The binder covered a surface made of an N-terminal loop, a short helix and the neighbouring strands, where nonpolar side chains lay among charged ones. This surface belonged to a bacterial ferrous iron transporter FeoA-like domain-containing protein, and the binder was an antibody Fv.

Target sequence: MCLLHMKVGEMACIDALNVNSELKKRLNALGFIRDTNICIKNFGLFKSTVQVMINHSFIALRKSEASLIEVHKI

Starting design: VH: QVQLVQSGPEVKKPGTSMKISCKASGFTSNRPSFQWVRQARGQRLEWIGWIYLSNGETNYAQKFQERVTITRDMSTSTAYMELSSLRSEDTAVYYCAAGTSLGHITEYWGQGTLVTVSS VL: DIQMTQSPSSLSASVGDRVTITCRASQSTDGVLNWYQQKPGRAPKLLIYAAKNLQSGVPSRFSGSGSGTDFTLTISSLQPEDFATYYCQQTLSIPYTFGQGTKLEIK

Folding the sequences together gives this model.
């Protein structure tokens, strides 16, 4: 499933990033790496973004970007 | 060589149920998701629901919530969709579709199953 | 539910033409939108995902653009095999609704 379609407070594990190479490098540098745990914190604070917790950091993603991050619930 | 193979066409009477299977093969991911979509003759595609194969989680369109059940058999990589209380307007081609990763993006489609509901 | 409206409903074009098909959502899909091609008697084929990403194996003459509520599928140089009906689909929220389709006929 994709990260975008998770509910607030659910924990997930990253399986893959289905994004272009430039964005993939940026997300990897921010800790978006296979087998890393991630949690959805907020939706809709800003219309096009979702806030996530990864490696003790809060990161804002565009919803279109979150729709391309493959995860599984844990 | 991902392949989705659906069960054959069915002719049903109003008030009965139908159940369609969709067997997946050739996936390299062990976490496919399945969606069910139908299309009546000359009409747009209509989304019914999805299932995440690994854990059995489902979501249905509200229109179908009371009549549809989507299930899976993980050992055979098969998804099933059952629609109850059939009406003539349920006559359509029913498709299963799957993606290897994201769940909402369907790279692969089954051949379709015609279900005809008539008296 | 997010309603998807396509325009035009049908069009005719010649081989080599540049064709555009539009899709309007009743509310923002935030770029979470797919495009499909469907030929008569066949299952849909994914062309574009997340508004602008070309699916593997799809010819580069296909492209997608747009954001918010307005999206466009473009075929840069129409080929004979491109006659089909084209659908957009939003996948931001369930139900994942489709547009009514745009039938493309080749002169």
């Amino acid at each position: 499933m994709c990260l975008l379609h998770m509910k607030v407070g659910e924990m997930a594990c990253i399986d893959a990033l289905n994004v272009n190479s430039e964005l993939k490098k940026r997300l990897n540098a921010l800790g978006f790496i296979r087998d890393t745990n991630i949690c959805i914190k907020n939706f809709g604070l800003f219309k096009s973004t979702v806030q996530v917790m990864i490696n003790h950091s809060f990161i804002a993603l565009r919803k279109s970007e979150a729709s391309l991050i493959e995860v599984h619930k844990i | 060589q991902v392949q989705l193979v659906q069960s054959g066409p069915e002719v049903k009477k109003p008030g009965t149920s139908m159940k369609i299977s969709c067997k997946a093969s050739g996936f390299t991911s062990n976490r496919p998701s399945f969606q069910w979509v139908r299309q009546a003759r000359g009409q747009r595609l209509e989304w019914i629901g999805w299932i995440y194969l690994s854990n059995g989680e489902t979501n249905y369109a509200q229109k179908f919530q009371e009549r549809v059940t989507i299930t899976r058999d993980m050992s055979t990589s098969t998804a099933y969709m059952e629609l109850s209380s059939l009406r003539s307007e349920d006559t359509a081609v029913y498709y299963c579709a799957a993606g290897t990763s994201l769940g909402h993006i369907t790279e692969y489609w089954g051949q379709g199953t015609l279900v005809t509901v008539s008296s | 539910d997010i309603q998807m409206t396509q325009s035009p409903s049908s069009l005719s074009a010649s081989v080599g033409d540049r064709v555009t098909i539009t899709c309007r959502a009743s509310q923002s899909t935030d770029g979470v939108l797919n495009w499909y091609q469907q030929k008569p008697g066949r299952a849909p084929k994914l062309l574009i995902y997340a508004a602008k990403n070309l699916q593997s194996g799809v010819p580069s003459r296909f492209s997608g653009s747009g954001s918010g509520t307005d999206f466009t599928l473009t075929i840069s140089s129409l080929q004979p095999e491109d006659f089909a009906t084209y659908y957009c689909q939003q996948t931001l929220s369930i139900p994942y609704t489709f547009g009514q389709g745009t039938k493309l006929e080749i002169k």

All structures and binding changes described here were predicted by computation, not observed in experiments. Binder residues carry H: for the heavy chain or L: for the light chain, and target residues have no prefix. Numbering runs sequentially along each chain and follows no antibody convention. Each trial was made on the baseline, the best design up to that point.

Trial 1 changed H:threonine 100 to lysine, and predicted affinity stayed about level. The threonine, in CDR-H3, had only grazed Glu70, and the lysine found no lasting partner despite its complementary charge. Elsewhere, L:Asp30 lost its hydrogen bond to Ser48. The starting design remained the baseline.

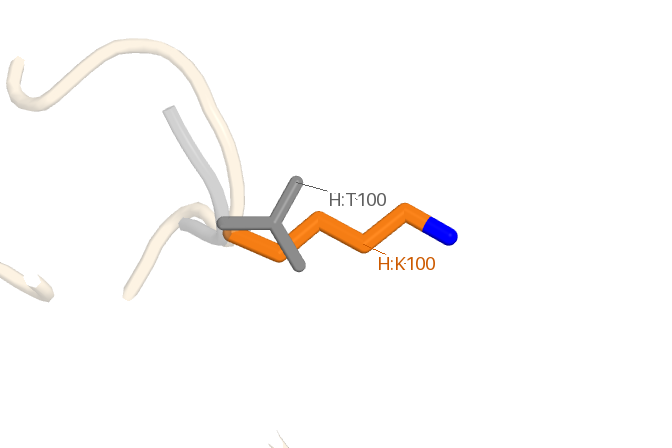
H:threonine 100 to lysine, with the old side chain gray and the new one orange; target residues, blue in the close-ups, are too distant to appear here. In every panel, a dashed line is a polar contact in that particular model; only those that persist from model to model count as bonds in the text.

Trial 2 combined L:glycine 31 to aspartate with L:tyrosine 49 to arginine. The variant was predicted to bind far more weakly and was dropped. L:Gly31 in CDR-L1 had brushed Ser64, while the framework residue L:Tyr49 had rested against Leu68. Placing a charge beside that leucine may have been costly, but the variant could not be positioned reliably, and neither substitution was tested alone.

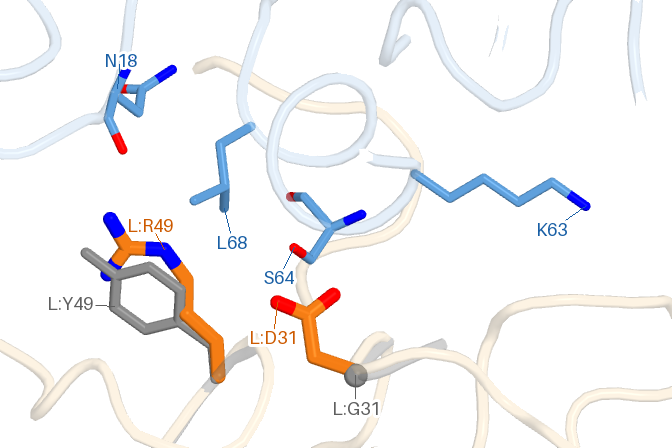
L:tyrosine 49 to arginine and L:glycine 31 to aspartate, overlaid on the earlier pose, with Asn18, Lys63, Ser64 and Leu68.

In trial 3, H:serine 101 to glycine, L:aspartate 30 to glutamate and L:serine 93 to glutamate together made predicted affinity fall steeply. In the baseline, H:Ser101 had formed a backbone hydrogen bond with Met1 and leaned on Glu70. L:Asp30 had a hydrogen bond to Ser48 and a salt bridge to Lys63, and L:Ser93 had no stable contact. With no dependable structure for the variant, the contacts could not explain the loss, and the set was discarded.

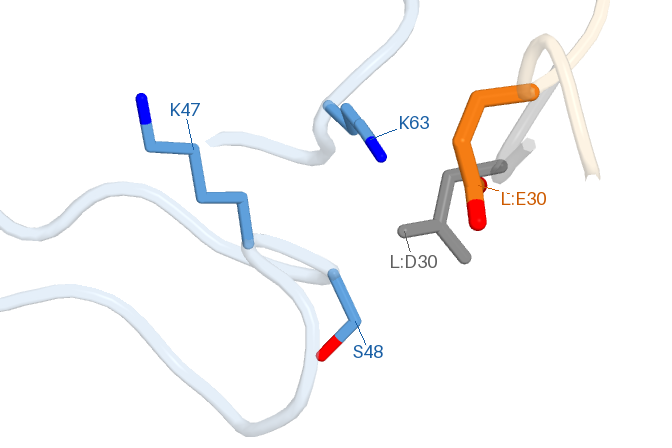
L:aspartate 30 to glutamate, with Lys47, Ser48 and Lys63.

Trial 4 paired L:aspartate 30 to asparagine with L:tyrosine 96 to tryptophan. Predicted affinity fell sharply, so the baseline stood. Asparagine lacks the charge that had attracted Lys63, and tryptophan is bulkier than the CDR-L3 tyrosine that had both lain against His5 and hydrogen-bonded to it. Either change could have mattered, but the new binding arrangement was uncertain.

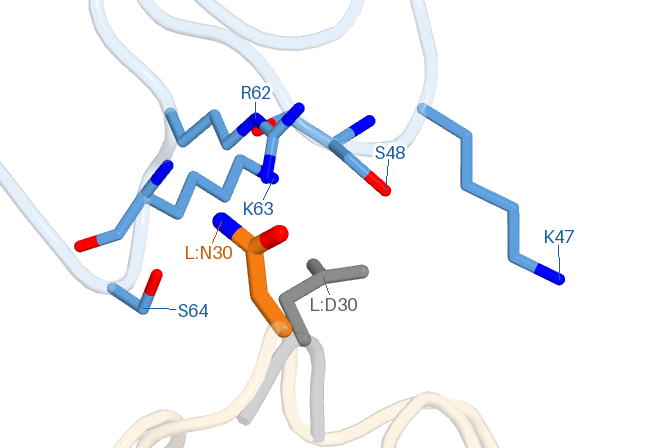
L:aspartate 30 to asparagine, overlaid on the earlier pose, with Ser48, Arg62, Lys63 and Ser64.

Trial 5 changed H:arginine 31 to tyrosine and L:aspartate 30 to serine, giving a variant predicted to bind much more weakly. H:Arg31 in CDR-H1 had formed a salt bridge with Asp15 and touched His72, while L:Asp30 had paired with Lys63. Removing charged partners from both chains plausibly loosened the complex, although no trustworthy structure emerged to show it. Neither substitution was kept.

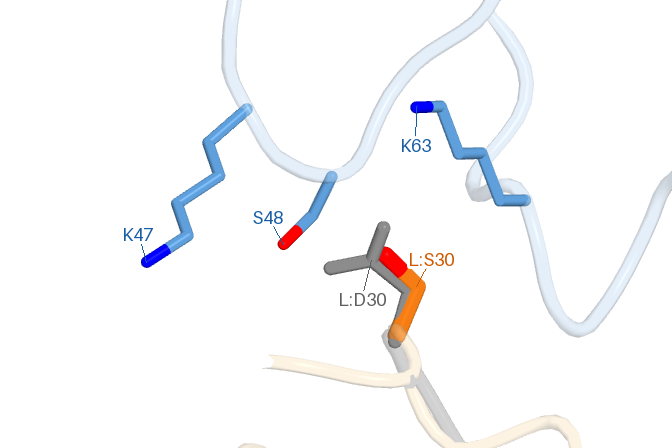
L:aspartate 30 to serine, overlaid on the earlier pose, with Lys47, Ser48 and Lys63.

Trial 6 brought together H:tyrosine 52 to phenylalanine, H:serine 101 to methionine and H:leucine 102 to tryptophan. Predicted affinity fell a long way, and the variant was set aside. H:Tyr52 in CDR-H2 had only skimmed the target. H:Ser101 and H:Leu102, however, had bonded backbone to backbone with Met1 and Cys2, and the leucine had nestled among Cys2, Asn18, Leu68, Ile69 and Glu70. Larger side chains may have crowded this close fit, though their placement remained unresolved.

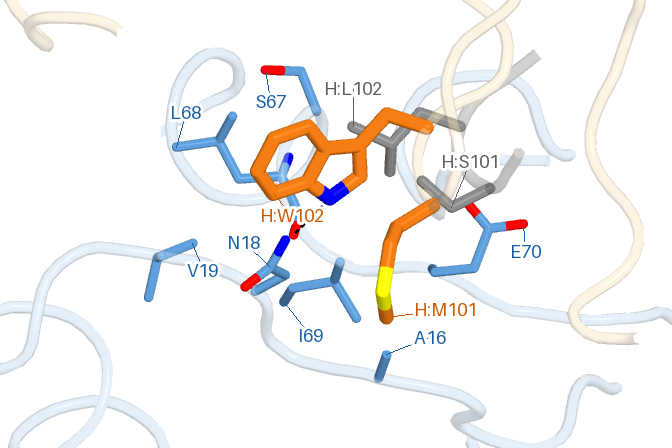
H:leucine 102 to tryptophan and H:serine 101 to methionine, with target residues including Asn18, Leu68, Ile69 and Glu70.

Trial 7, L:glycine 31 to alanine with L:tyrosine 96 to aspartate, was predicted to bind far more weakly and was not retained. Alanine added a methyl group near Ser64, and aspartate removed the aromatic ring that had supported His5. The missing ring was a reasonable suspect, but the changes came together and yielded no reliable complex.

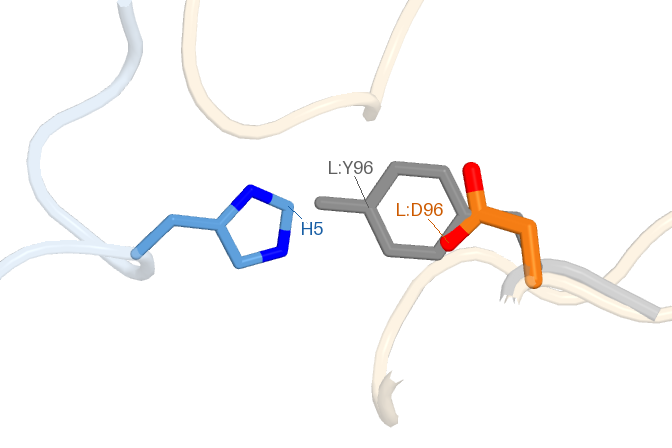
L:tyrosine 96 to aspartate, overlaid on the earlier pose, with His5.

Trial 8 changed L:serine 93 to glutamate alone and left predicted affinity essentially unchanged. The serine, in CDR-L3, had no steady partner, and the glutamate just reached Lys47. L:Leu92 came to rest on Lys63, while L:Asp30 lost its hydrogen bond to Ser48 and its salt bridge to Lys63. This reshuffling brought no evident advantage, so the baseline held.

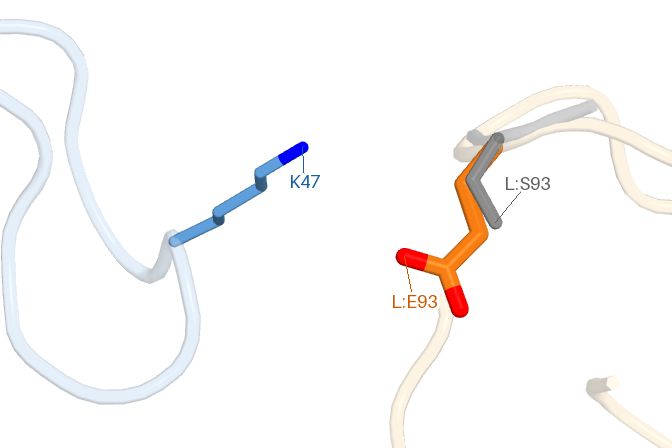
L:serine 93 to glutamate, with Lys47.

Trial 9 combined L:threonine 29 to isoleucine, L:leucine 92 to serine and L:serine 93 to glutamate. Predicted affinity rose, and all three entered the baseline. L:Leu92 had hydrogen-bonded to His5 through its backbone, whereas L:Ser92 bonded to Lys63. The other two positions had no steady target contact before or after.

Nearby, L:Asp30 exchanged its Ser48 hydrogen bond and Lys63 salt bridge for a salt bridge with Arg62 and a hydrogen bond to the Lys63 backbone. L:Val32 also settled against Lys63. A small polar side chain may have suited this lysine and let its neighbours rearrange, but the serine was never tested by itself.

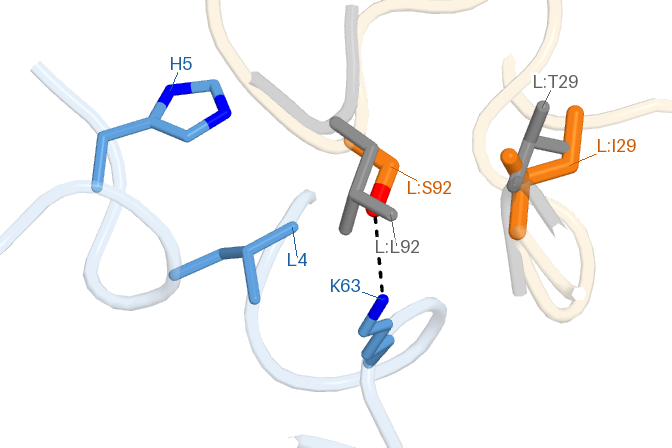
L:leucine 92 to serine and L:threonine 29 to isoleucine, with Leu4, His5 and Lys63.

Trial 10 made the substitutions H:threonine 100 to lysine and L:threonine 91 to asparagine. Predicted affinity fell heavily, and both were discarded. H:Thr100 had no regular target contact, while the backbone of L:Thr91 had hydrogen-bonded to His5. Since the lysine had been tolerated in the starting design, the asparagine may have disturbed the loop beside His5. That inference was tentative, because the baseline had changed and the variant's position on the target was unclear.

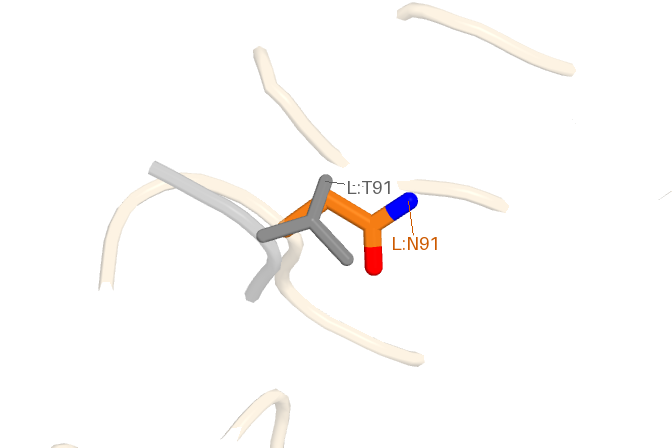
L:threonine 91 to asparagine, with no target residue near enough to be drawn.

In trial 11, H:leucine 102 to isoleucine gave a design predicted to bind more weakly. Isoleucine still touched Asn18 and Leu68, but it lost the backbone hydrogen bond with Cys2 and the packing against Cys2, Ile69 and Glu70. L:Asp30 also lost its Arg62 salt bridge, although the L:Ser28 backbone gained a hydrogen bond to Lys63. Leucine and isoleucine are the same size, so branching closer to the backbone probably spoiled the fit. Leucine stayed.

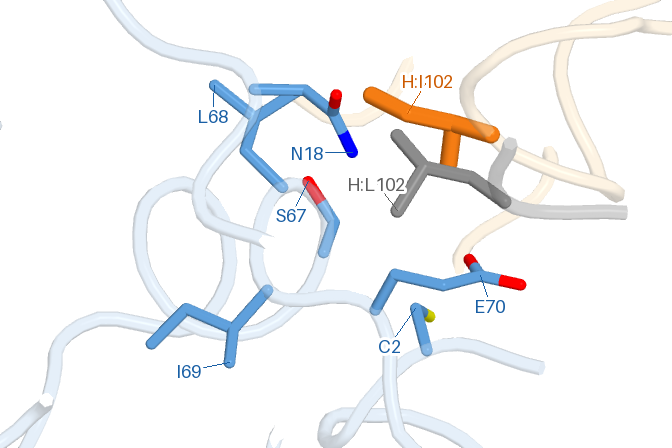
H:leucine 102 to isoleucine, with Cys2, Asn18, Ser67, Leu68, Ile69 and Glu70.

Trial 12 joined H:tyrosine 52 to phenylalanine with H:leucine 102 to valine, and predicted affinity fell. Phenylalanine lay against Met1, which the tyrosine had scarcely reached. Valine preserved the backbone bond with Cys2 but no longer met Asn18 or Ile69. Its shorter, branched side chain was the likelier cause, in keeping with the isoleucine result, and the baseline was unchanged.

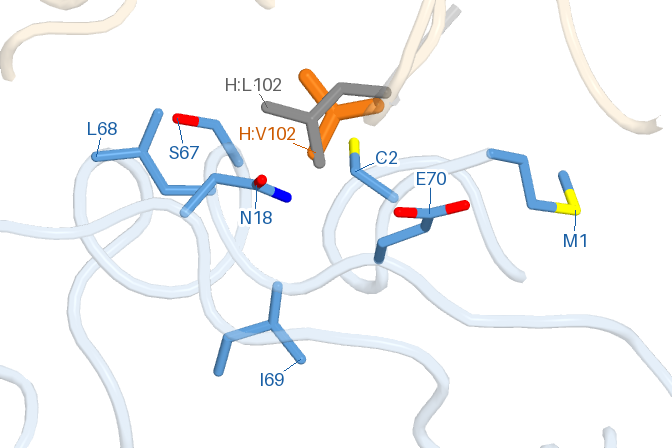
H:leucine 102 to valine, with target residues including Cys2, Asn18, Leu68, Ile69 and Glu70.

Trial 13 changed L:alanine 50 to valine, and the design was predicted to bind more tightly. Alanine, in CDR-L2, had contacted only Leu68, whereas valine reached Ser64 as well. These residues lay about one helical turn apart, so a modestly larger side chain apparently covered more of the same helix face. H:His104 stopped packing against Ser67, but the valine was carried forward.

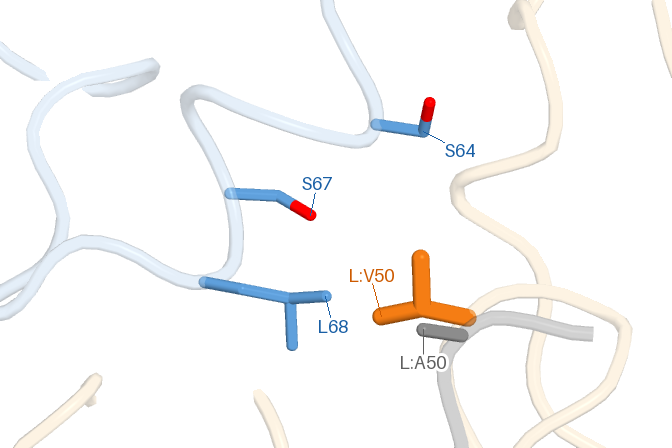
L:alanine 50 to valine, with Ser64, Ser67 and Leu68.

Trial 14 combined H:glutamate 57 to glutamine, L:glutamate 93 to histidine and L:tyrosine 96 to glycine. A large fall in predicted affinity followed, and none was kept. H:Glu57 in CDR-H2 had formed a salt bridge with Lys73, L:Glu93 had lightly touched Lys47, and L:Tyr96 had held His5. Losing the charge pair, the ring or both could account for the result, but the complex was too uncertain to tell.

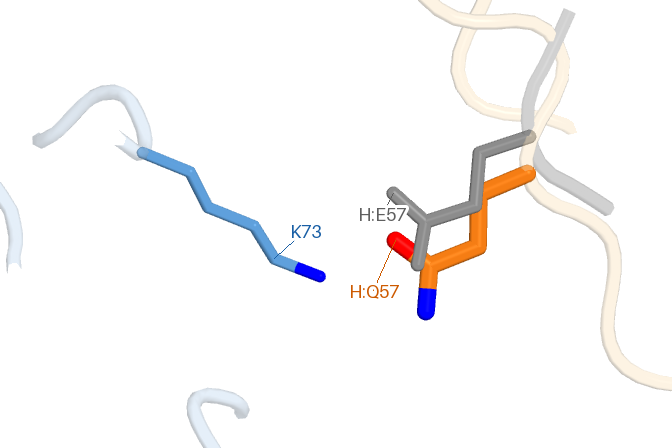
H:glutamate 57 to glutamine, overlaid on the earlier pose, with Lys73.

Trial 15 paired H:serine 101 to glycine with L:aspartate 30 to glutamate. Predicted affinity rose, making this the baseline. Glycine gave up the serine's hydrogen bond and packing with Glu70 but kept the backbone bond with Met1. Glutamate retained the Arg62 salt bridge and hydrogen bonding to Ser64, lost the bond to the Lys63 backbone, and extended its packing from Lys63 to Ser48 and Arg62. Its longer reach may have helped, though the two substitutions were not separated.

The same pair, alongside L:Glu93, had fared badly in trial 3. The designs differed only in L:Ile29, L:Ser92 and L:Val50, which suggested that these surroundings determined whether the pair was useful.

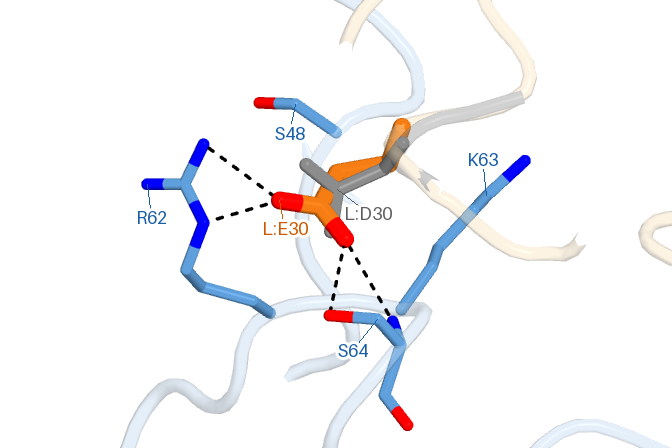
L:aspartate 30 to glutamate, with Ser48, Arg62, Lys63 and Ser64.

Trial 16 changed L:valine 50 to alanine, and the variant was predicted to bind more weakly. Alanine kept contact with Leu68 but not Ser64, and L:Glu30 lost its hydrogen bonding to Ser64 and its packing against Arg62. Valine, now preferred in two settings, may have steadied this neighbouring network as well as covering the helix. It was retained.

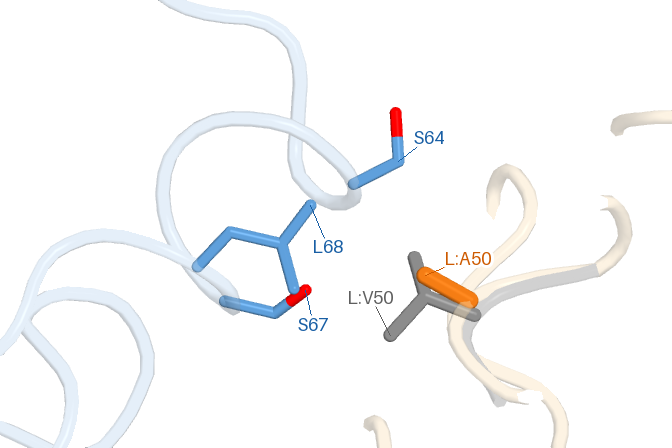
L:valine 50 to alanine, with Ser64, Ser67 and Leu68.

The best design overall came from trial 15. It carried H:Gly101, L:Ile29, L:Glu30, L:Val50, L:Ser92 and L:Glu93, had a confidently modelled interface, and was predicted to bind far more tightly than the starting design.

Final design: VH: QVQLVQSGPEVKKPGTSMKISCKASGFTSNRPSFQWVRQARGQRLEWIGWIYLSNGETNYAQKFQERVTITRDMSTSTAYMELSSLRSEDTAVYYCAAGTGLGHITEYWGQGTLVTVSS VL: DIQMTQSPSSLSASVGDRVTITCRASQSIEGVLNWYQQKPGRAPKLLIYVAKNLQSGVPSRFSGSGSGTDFTLTISSLQPEDFATYYCQQTSEIPYTFGQGTKLEIK

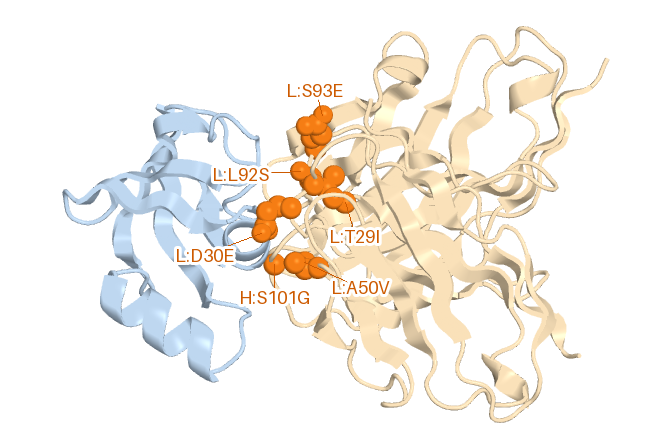
The whole final complex, with the target pale blue, the binder pale orange and the side chains that differ from the start as orange spheres.

For this target, the predictions favored a CDR-H3 whose backbone paired with Met1 and Cys2, with H:Leu102 fitted among Asn18, Leu68, Ile69 and Glu70 and a small residue before it. His5 was held by H:His104, the backbone of L:Thr91 and L:Tyr96. Along the helix, the preferred design offered the largely nonpolar side chains of L:Val32, L:Tyr49 and L:Val50, the last being the best isolated gain. Around these lay polar and charged partners: L:Ser92 for Lys63, L:Glu30 for Arg62, H:Arg31 for Asp15 and H:Glu57 for Lys73.

The predictions argued against replacing H:Leu102 with a side chain branched near the backbone, or shrinking L:Val50 to alanine. Variants that enlarged the CDR-H3 contact residues, removed a salt-bridging charge, or replaced L:Tyr49, L:Thr91 or L:Tyr96 were also disfavored, though always in combination with other changes. The favored binder matched the target's shape at the centre of the site and its charges around the edge, with the choice between aspartate and glutamate at L:30 apparently depending on the residues around it.